Student: The target is an HPt domain-containing protein from Desulfovibrio: MVLNRHGAMQLLGLDADCYEELLNVMRGEVGEWLIFFQQADRCETEMLRARAHRLKSDAANIGAERVRHAARVLEQAIREKQQADEVEHFRRLLVQELRELERAIV
The starting antibody Fv is: VH: QVQLVESGGGLIQPGGSLRLSCAASGFTFSSYFISWVRQAPGKGLEWVSVILIRGPTKYADSVKGRFTISRDNSKNTLYLQMNSLRAEDTAVYYCARVSGQYLYLDYWGQGTLVTVSS VL: QSALTQPPSASGSPGQSVTISCTGTSSDLIDHGRVSWYQQHPGKAPKLMIYEIYKRASGVPDRFSGSKSGNTASLTVSGLQAEDEADYYCSSVILGLFMTVFGGGTKLTVL

Here is the predicted structure of the unmutated complex.
């Protein structure tokens, strides 16, 4: 799901007001994540892995399941030293999912 | 420009109550989470409480049930009501603004001293 | 005790570099965490130095830097100056609980 609100609230034990506060924090951060991953073809592979690692955790906390999955796949591809064109493919997929998330949490 | 000024500290006996205030200026107060952080004499920093934009509050286990954080957005003021005070609550109490991204404490007041002693 | 562990003290001579460590009891505090560092001079309020592991707060000189390796964050102060003598605290946030956790603090002495 682009945003599994109910699942995230159950996982963290949040009521609706607390979940909306978490989304407010993430709304400001998603724009920065999107900018980073759009420009990441110019950054070190370890920096790309580290940001994907962190995003995987943040996405899980808000129920952004598609972003979480895309971040996990990108991180894993880097850890497994997959070819540069495959890493770039997964980076672009993550960018697509971040755009969908940004629209969903307006 | 951003300023946070705590007041209301003082000497109180165990079991007593005290209300702290934090006057904010230089930013849109209603748009930020605000925290209380305390520091016992000669000790490290201990997070106490936070109030969120929509009203939810969170507390450290050491103060749950005794302390109440609140805010009055019309007065740009944060409050901490402290009841059933104990000697271990003796500390300098700071208010601190929580950044909108990444949740770090970007601005701090200078603190107000609370002493709980017989 | 704190879920973030720092050495109680560190020291260096003027012009040298010192690194202060901060190790979390769980990966959610450092490895996945929102890490920041605060400087506190005696009798003063803490001041934000580093946020998001490596980003310097406005006005903080570039001789202050932050890094992370696994579940340990580090603050490095290079080109030590007398005014760097202070207490330093690492911090992280438990995102879903909106709780801030502080390390026990490190007293930095400039010899």
């Amino acid at each position: 799901m682009v945003l599994n609100r109910h699942g995230a609230m159950q996982l963290l034990g949040l009521d609706a007001d607390c979940y909306e506060e978490l989304l407010n924090v993430m709304r400001g951060e998603v724009g920065e994540w999107l900018i980073f991953f759009q420009q990441a073809d110019r950054c070190e592979t370890e920096m790309l892995r580290a940001r994907a690692h962190r995003l995987k955790s943040d996405a899980a906390n808000i129920g952004a399941e598609r972003v979480r999955h895309a971040a996990r796949v990108l991180e894993q591809a880097i850890r497994e030293k997959q070819q540069a064109d495959e890493v770039e493919h997964f980076r672009r997929l993550l960018v697509q999912e971040l755009r969908e998330l940004e629209r969903a949490i307006v | 420009q951003v300023q946070l000024v705590e007041s209301g500290g003082g000497l109180i006996q165990p079991g007593g109550s005290l209300r702290l205030s934090c006057a904010a200026s230089g930013f849109t107060f209603s748009s930020y989470f605000i925290s209380w952080v305390r520091q016992a004499p000669g000790k490290g920093l201990e997070w106490v409480s936070v109030i969120l934009i929509r009203g939810p509050t969170k507390y450290a286990d050491s103060v749950k049930g005794r302390f109440t954080i609140s805010r009055d957005n019309s007065k740009n003021t944060l409050y901490l009501q402290m009841n059933s005070l104990r000697a271990e609550d003796t500390a300098v109490y700071y208010c601190a603004r929580v950044s909108g991204q990444y949740l770090y404490l970007d601005y701090w007041g200078q603190g107000t001293l609370v002493t709980v002693s017989s | 005790q704190s879920a973030l562990t720092q050495p109680p003290s560190a020291s260096g001579s003027p012009g040298q570099s010192v690194t202060i460590s901060c190790t979390g009891t769980s990966s959610d505090l450092i490895d996945h965490g929102r890490v920041s560092w605060y400087q506190q001079h005696p009798g003063k309020a803490p001041k934000l130095m580093i946020y998001e592991i490596y980003k310097r707060a406005s006005g903080v000189p570039d001789r202050f830097s932050g890094s992370k390796s696994g579940n340990t964050a580090s603050l490095t102060v290079s080109g030590l100056q007398a005014e760097d003598e202070a207490d330093y605290y690492c911090s992280s946030v438990i995102l879903g609980l909106f709780m801030t956790v502080f390390g026990g603090g490190t007293k930095l002495t400039v010899l």

Tutor: All structures and binding effects here are model predictions, so experiments might show something different.

Student: Numbering each chain sequentially, the first round combines heavy L52V and Y102F with light Y54K and F98L. On the target, heavy L52 touches E21, heavy Y102 hydrogen-bonds to E29 and E32, light Y54 grazes R51, and light F98 contacts E21 and L22.

Tutor: It ranks far worse, with no reliable binding pose. Losing the heavy Y102 hydroxyl may matter, but four swaps share the blame.

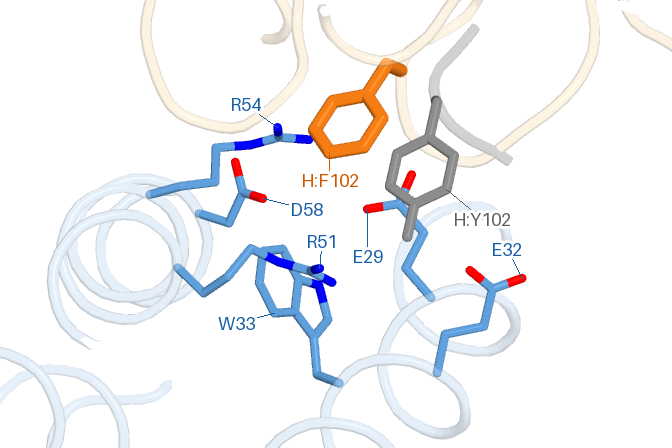
Heavy Y102F overlaid on the earlier pose near target E29 and E32, with the old side chain gray, the new orange and the target blue. Throughout, dashed lines are the polar contacts of just the one model drawn; the text goes by what most predictions agree on, which may be fewer bonds.

Student: What about light L95V alone? That CDR-L3 leucine rests against target L22 and N61.

Tutor: It is predicted to weaken binding greatly. Valine keeps only L22, and heavy Y102 loses target E29. The shorter side chain may seat the antibody differently.

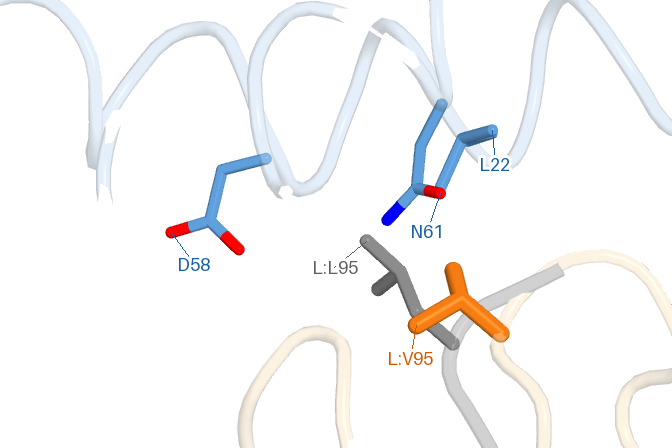
Light L95V near target L22 and N61.

Student: And heavy F33W, in CDR-H1, where phenylalanine lies against target E21 and V25?

Tutor: That ranks better and becomes the best design so far. Tryptophan keeps both contacts and hydrogen-bonds to E21, probably helping through its ring NH, which phenylalanine lacks. Light-chain contacts shift too, with light D31 trading target H53's hydrogen bond for a salt bridge to R49.

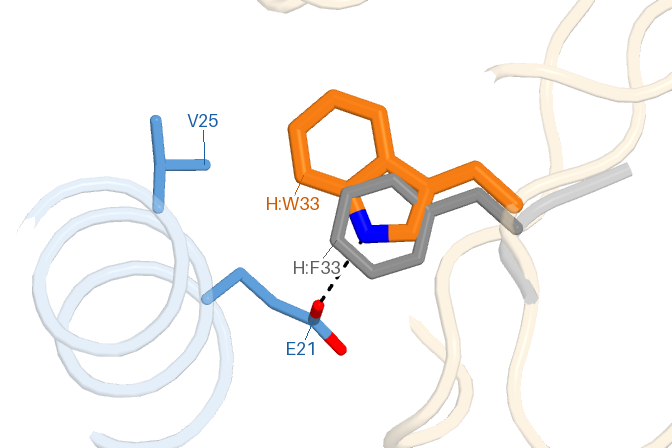
Heavy F33W beside target E21 and V25.

Student: Next come heavy Q101R and light G96P, both in CDR3 loops. The glutamine hydrogen-bonds to target G28's backbone, while the glycine skims L14 and N61.

Tutor: The pair is predicted to strengthen binding, so both stay. Arginine keeps the backbone bond and adds a salt bridge to target E32; proline nestles against L22 and N61. Either the charge pairing or a fuller, stiffer loop could be responsible.

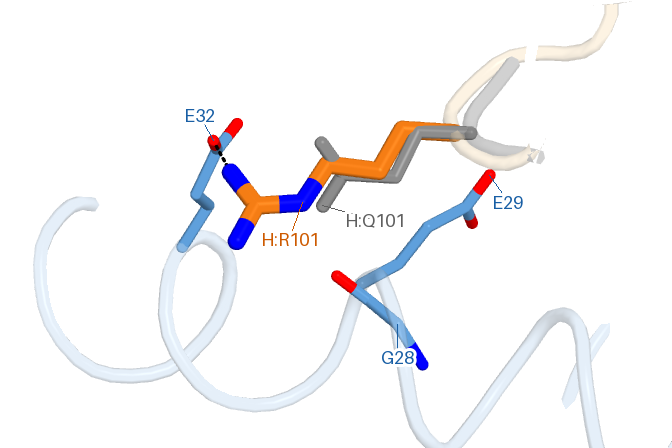
Heavy Q101R near target G28, E29 and E32.

Student: How does heavy Y102D fare? This CDR-H3 tyrosine contacts and hydrogen-bonds to target E29 and E32.

Tutor: It ranks worse than the best design so far. Those bonds vanish, and aspartate sits near both glutamates without a positive partner, which likely means repulsion.

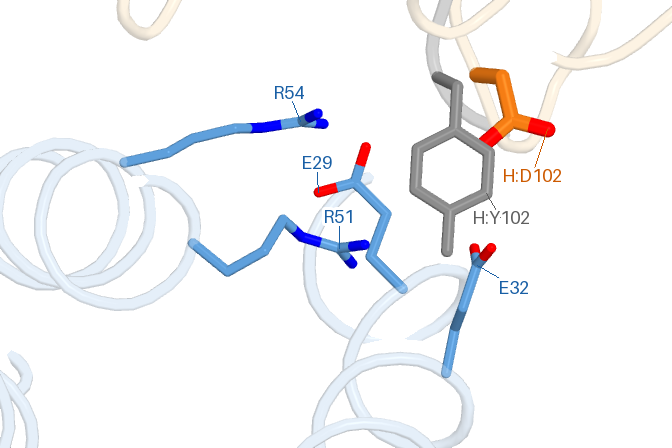
Heavy Y102D near target E29 and E32.

Student: Take heavy L52H and R54K with light E52W and Y54S. Both heavy residues touch target E21, and the arginine also contacts E20 and salt-bridges D17. Light E52 pairs with target R54, and light Y54 hydrogen-bonds to R51.

Tutor: Predicted binding is much weaker, and the pose is uncertain. Disturbing salt bridges on both chains may be too much.

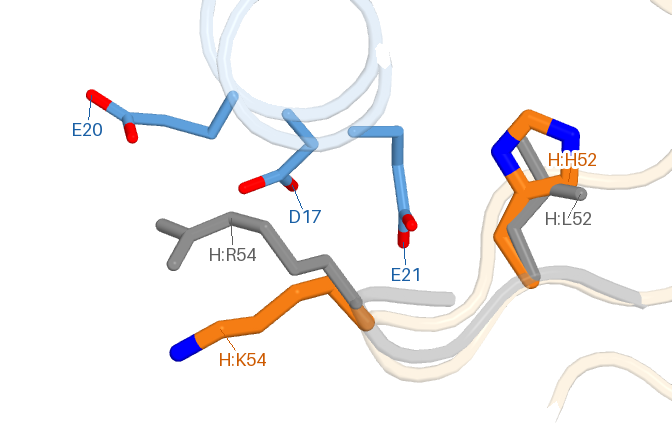
Heavy R54K and L52H overlaid on the earlier pose near target D17, E20 and E21.

Student: Suppose heavy I53N joins light D31T, R34G and F98V. Heavy I53 makes a backbone hydrogen bond with target E21. Light D31 salt-bridges target R49, light R34 bridges E29 and D58, and light F98 covers C18, E21 and L22.

Tutor: This ranks far worse, without a dependable pose. Removing two charged partners and an aromatic ring is plausibly costly, though their effects can't be separated.

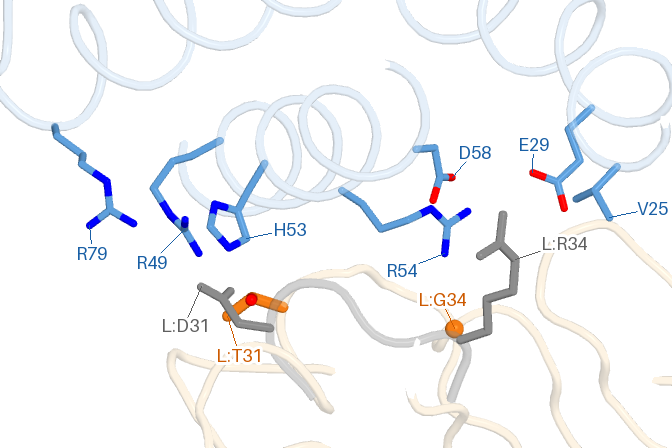
Light D31T and R34G overlaid on the earlier pose near target E29, R49 and D58.

Student: What if heavy Y102D comes with heavy I34M? The tyrosine bonds to target E29 and E32; the isoleucine has no lasting target contact.

Tutor: Binding is predicted to weaken. Methionine makes no lasting contact either, and aspartate again sits by E29, apparently uncompensated.

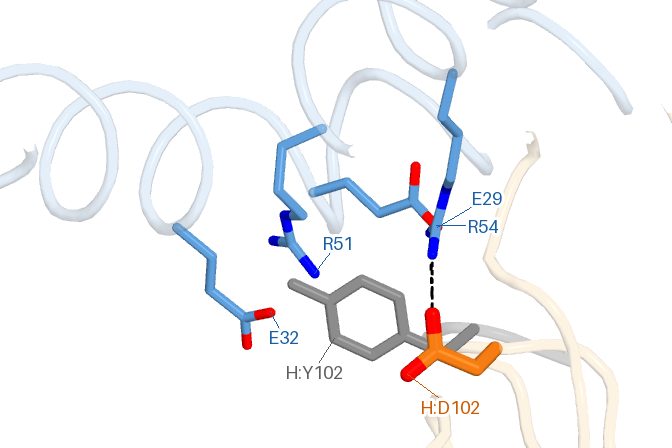
Heavy Y102D near target E29, E32 and R54.

Student: Now heavy Y102D comes with heavy V98I and light I53V and L95V. The tyrosine still holds target E29 and E32, light L95 touches only L22, and the other two have no regular target contact.

Tutor: Together they rank better, and all four carry forward. Aspartate remains near target E29 but now salt-bridges target R54. Light V95 only brushes L22 and N61, while heavy L103 loses target V25 and light H32 loosens from H53. Heavy I98 and light V53 make no steady contact, but might reshape the loops. Two swaps that ranked worse alone are accepted here, so context seems decisive.

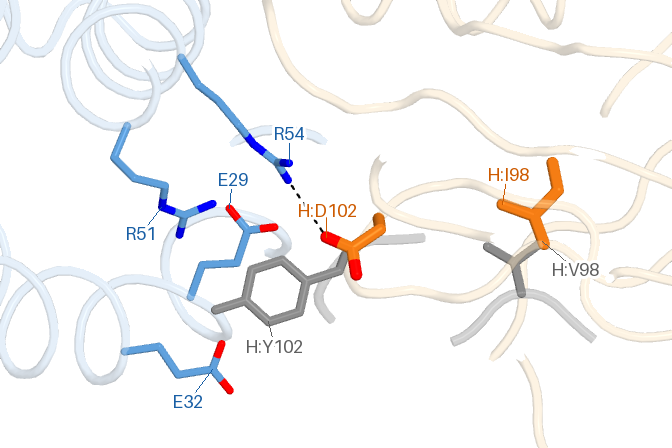
Heavy Y102D and V98I, with target E29, E32 and R54.

Student: Then heavy D102S? The aspartate lies near target E29 and pairs with target R54.

Tutor: A large drop in predicted binding follows, with no trustworthy pose. Neutral serine can't make that salt bridge, suggesting it now outweighs repulsion from E29.

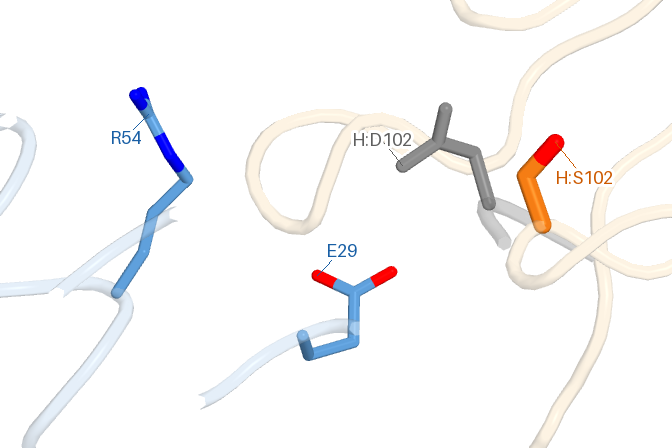
Heavy D102S overlaid on the earlier pose near target E29 and R54.

Student: Consider heavy L52I, G55N, P56G and R101A. In order, the old residues touch target E21, graze E21, contact D17 and C18, and salt-bridge E32.

Tutor: The set ranks much worse, and its placement is unclear. Alanine can't pair with E32, and changing glycine and proline may distort CDR-H2.

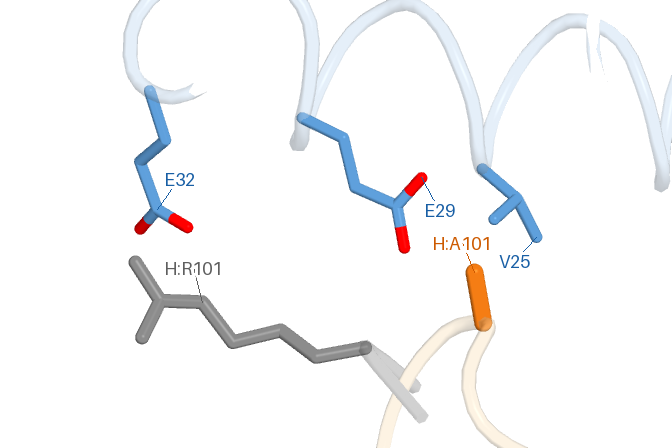
Heavy R101A overlaid on the earlier pose near target E29 and E32.

Student: How about heavy L52S and G100D with light G33D and R34T? The leucine touches target E21, the glycines skim target V25 and R54 respectively, and the arginine bridges E29 and D58.

Tutor: They are predicted to weaken binding sharply, leaving no clear pose. Adding two acids while removing an arginine probably suits this largely acidic surface poorly.

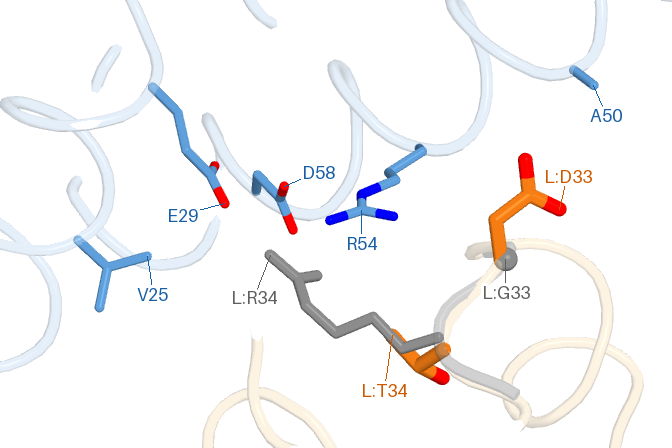
Light R34T and G33D overlaid on the earlier pose near target E29, R54 and D58.

Student: Another round has heavy L52F, R54V and G55N with light P96I. All three heavy residues meet target E21, the arginine also pairing with D17, while the proline contacts L12 and N61.

Tutor: It ranks far below the best design so far, with no settled pose. Valine can't replace the salt bridge, and the bulkier newcomers might crowd the interface.

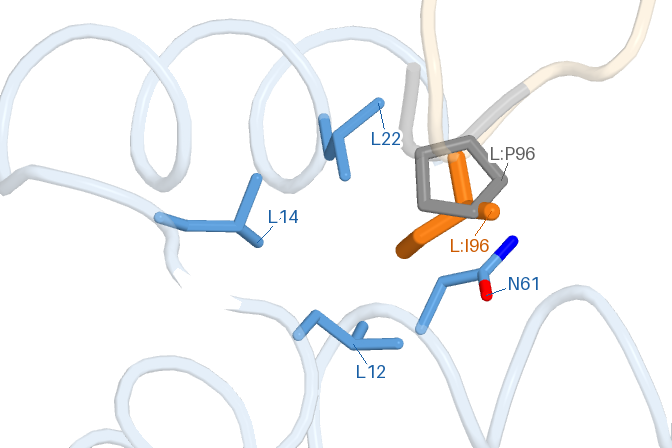
Light P96I overlaid on the earlier pose near target L12 and N61.

Student: What does light F98K do? That CDR-L3 ring sits against target C18 and L22.

Tutor: By itself it is predicted to weaken binding severely, and no convincing pose emerges. This nonpolar patch probably accommodates a charge poorly, even with target E21 nearby.

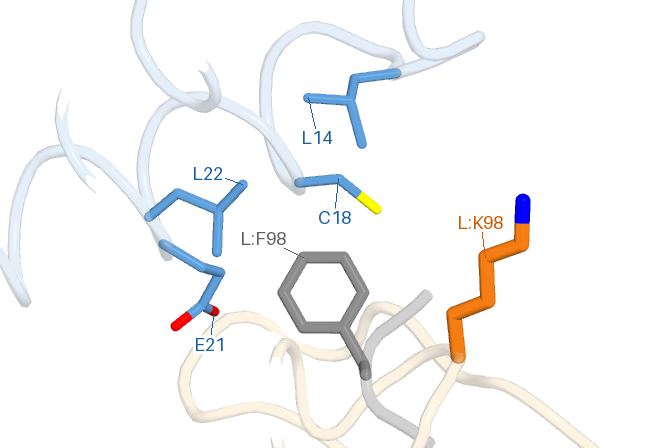
Light F98K overlaid on the earlier pose near target C18, E21 and L22.

Student: And light E52Q with light P96G? The CDR-L2 glutamate salt-bridges target R54, and the proline rests on L12 and N61.

Tutor: The pair ranks worse. Glutamine only grazes target R54, and glycine skims L12, L14 and N61. Light D28 gains a hydrogen bond to target H53, apparently too little to offset the lost charge pair and packing.

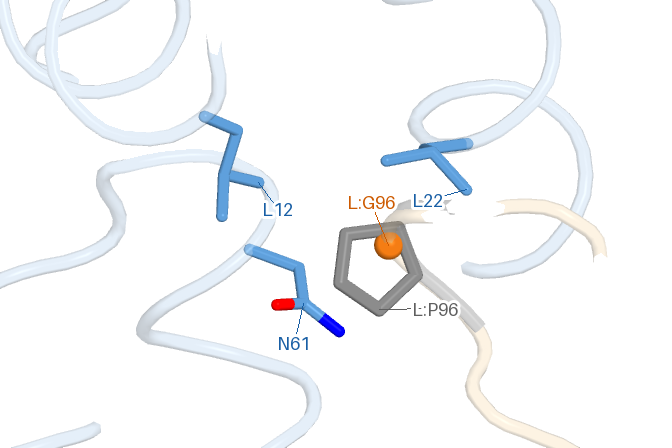
Light P96G near target L12, L22 and N61.

Student: Try heavy W33R, L52I and R54D with light F98W. All three heavy residues contact target E21; the tryptophan also covers V25, and the arginine pairs with D17. Light F98 touches target C18 and L22.

Tutor: Modelled binding is far weaker, with the pose in doubt. An aspartate facing target D17, E20 and E21 is one likely cause among several.

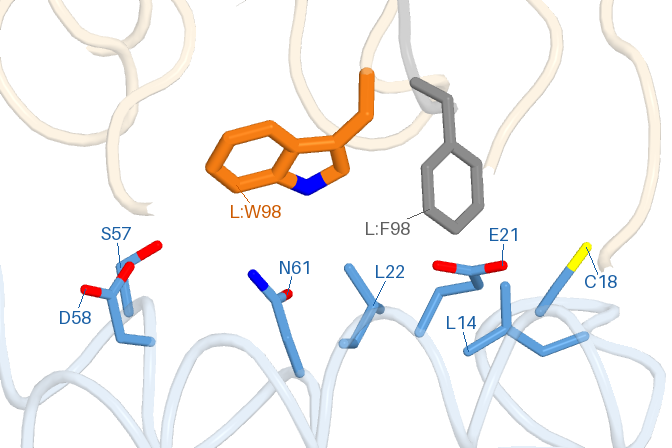
Light F98W overlaid on the earlier pose near target C18, E21 and L22.

Student: What about light H32S? This CDR-L1 histidine now only brushes target H53 and R54.

Tutor: It ranks worse. Serine brushes the same residues, but light R34 loses its salt bridge to target E29, so the histidine may help position that arginine.

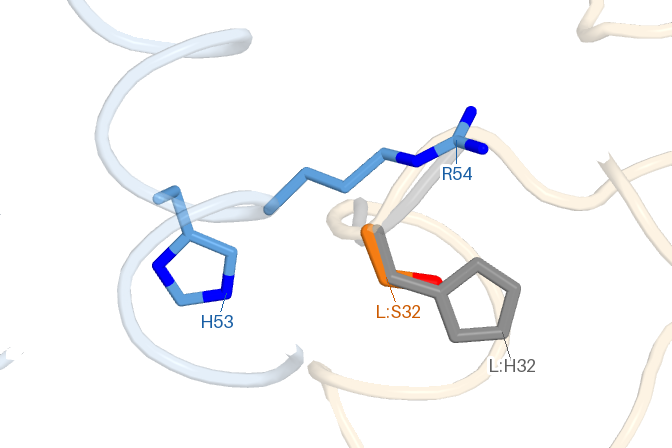
Light H32S near target H53 and R54.

Student: Which design comes out best overall?

Tutor: The round nine design, which ranks far better than the start and has a confidently predicted interface. It carries heavy F33W, V98I, Q101R and Y102D, plus light I53V, L95V and G96P.
Its sequence is: VH: QVQLVESGGGLIQPGGSLRLSCAASGFTFSSYWISWVRQAPGKGLEWVSVILIRGPTKYADSVKGRFTISRDNSKNTLYLQMNSLRAEDTAVYYCARISGRDLYLDYWGQGTLVTVSS VL: QSALTQPPSASGSPGQSVTISCTGTSSDLIDHGRVSWYQQHPGKAPKLMIYEVYKRASGVPDRFSGSKSGNTASLTVSGLQAEDEADYYCSSVIVPLFMTVFGGGTKLTVL

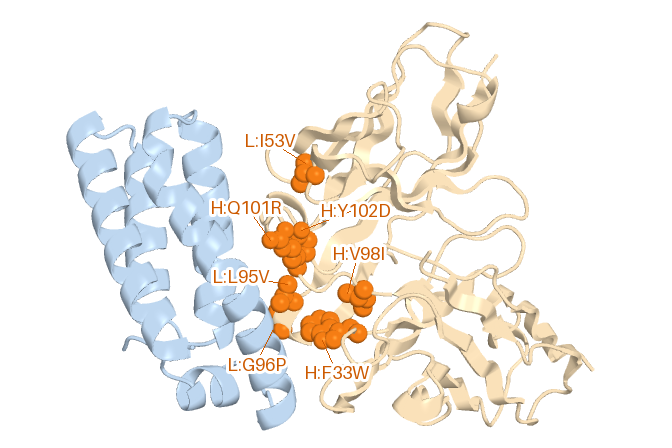
The whole final complex, with the target pale blue, the binder pale orange and side chains that differ from the start as orange spheres.

Student: So what does this target want from a binder?

Tutor: The predictions favor matched charges across its helices. Arginines at heavy 54, heavy 101 and light 34 meet target D17, E32 and the E29/D58 pair, respectively. Acids at heavy 102 and light 52 meet target R54, and one at light 31 meets R49.

They also favor heavy W33 hydrogen-bonding to target E21 and covering V25, with heavy L52 and P56 against E21 and D17/C18. Light F98 suits target C18 and L22, and light P96 suits L12 and N61. Support is firmest for heavy W33 and D102 and light F98 and H32, where single swaps isolate the effect; heavy L52 changes only alongside others.

On these predictions, avoid a charge at light 98, an acid at heavy 102 unless it reaches target R54, and stripping several salt bridges at once. Be wary of trimming light H32, which seems to support its neighbor despite little contact of its own.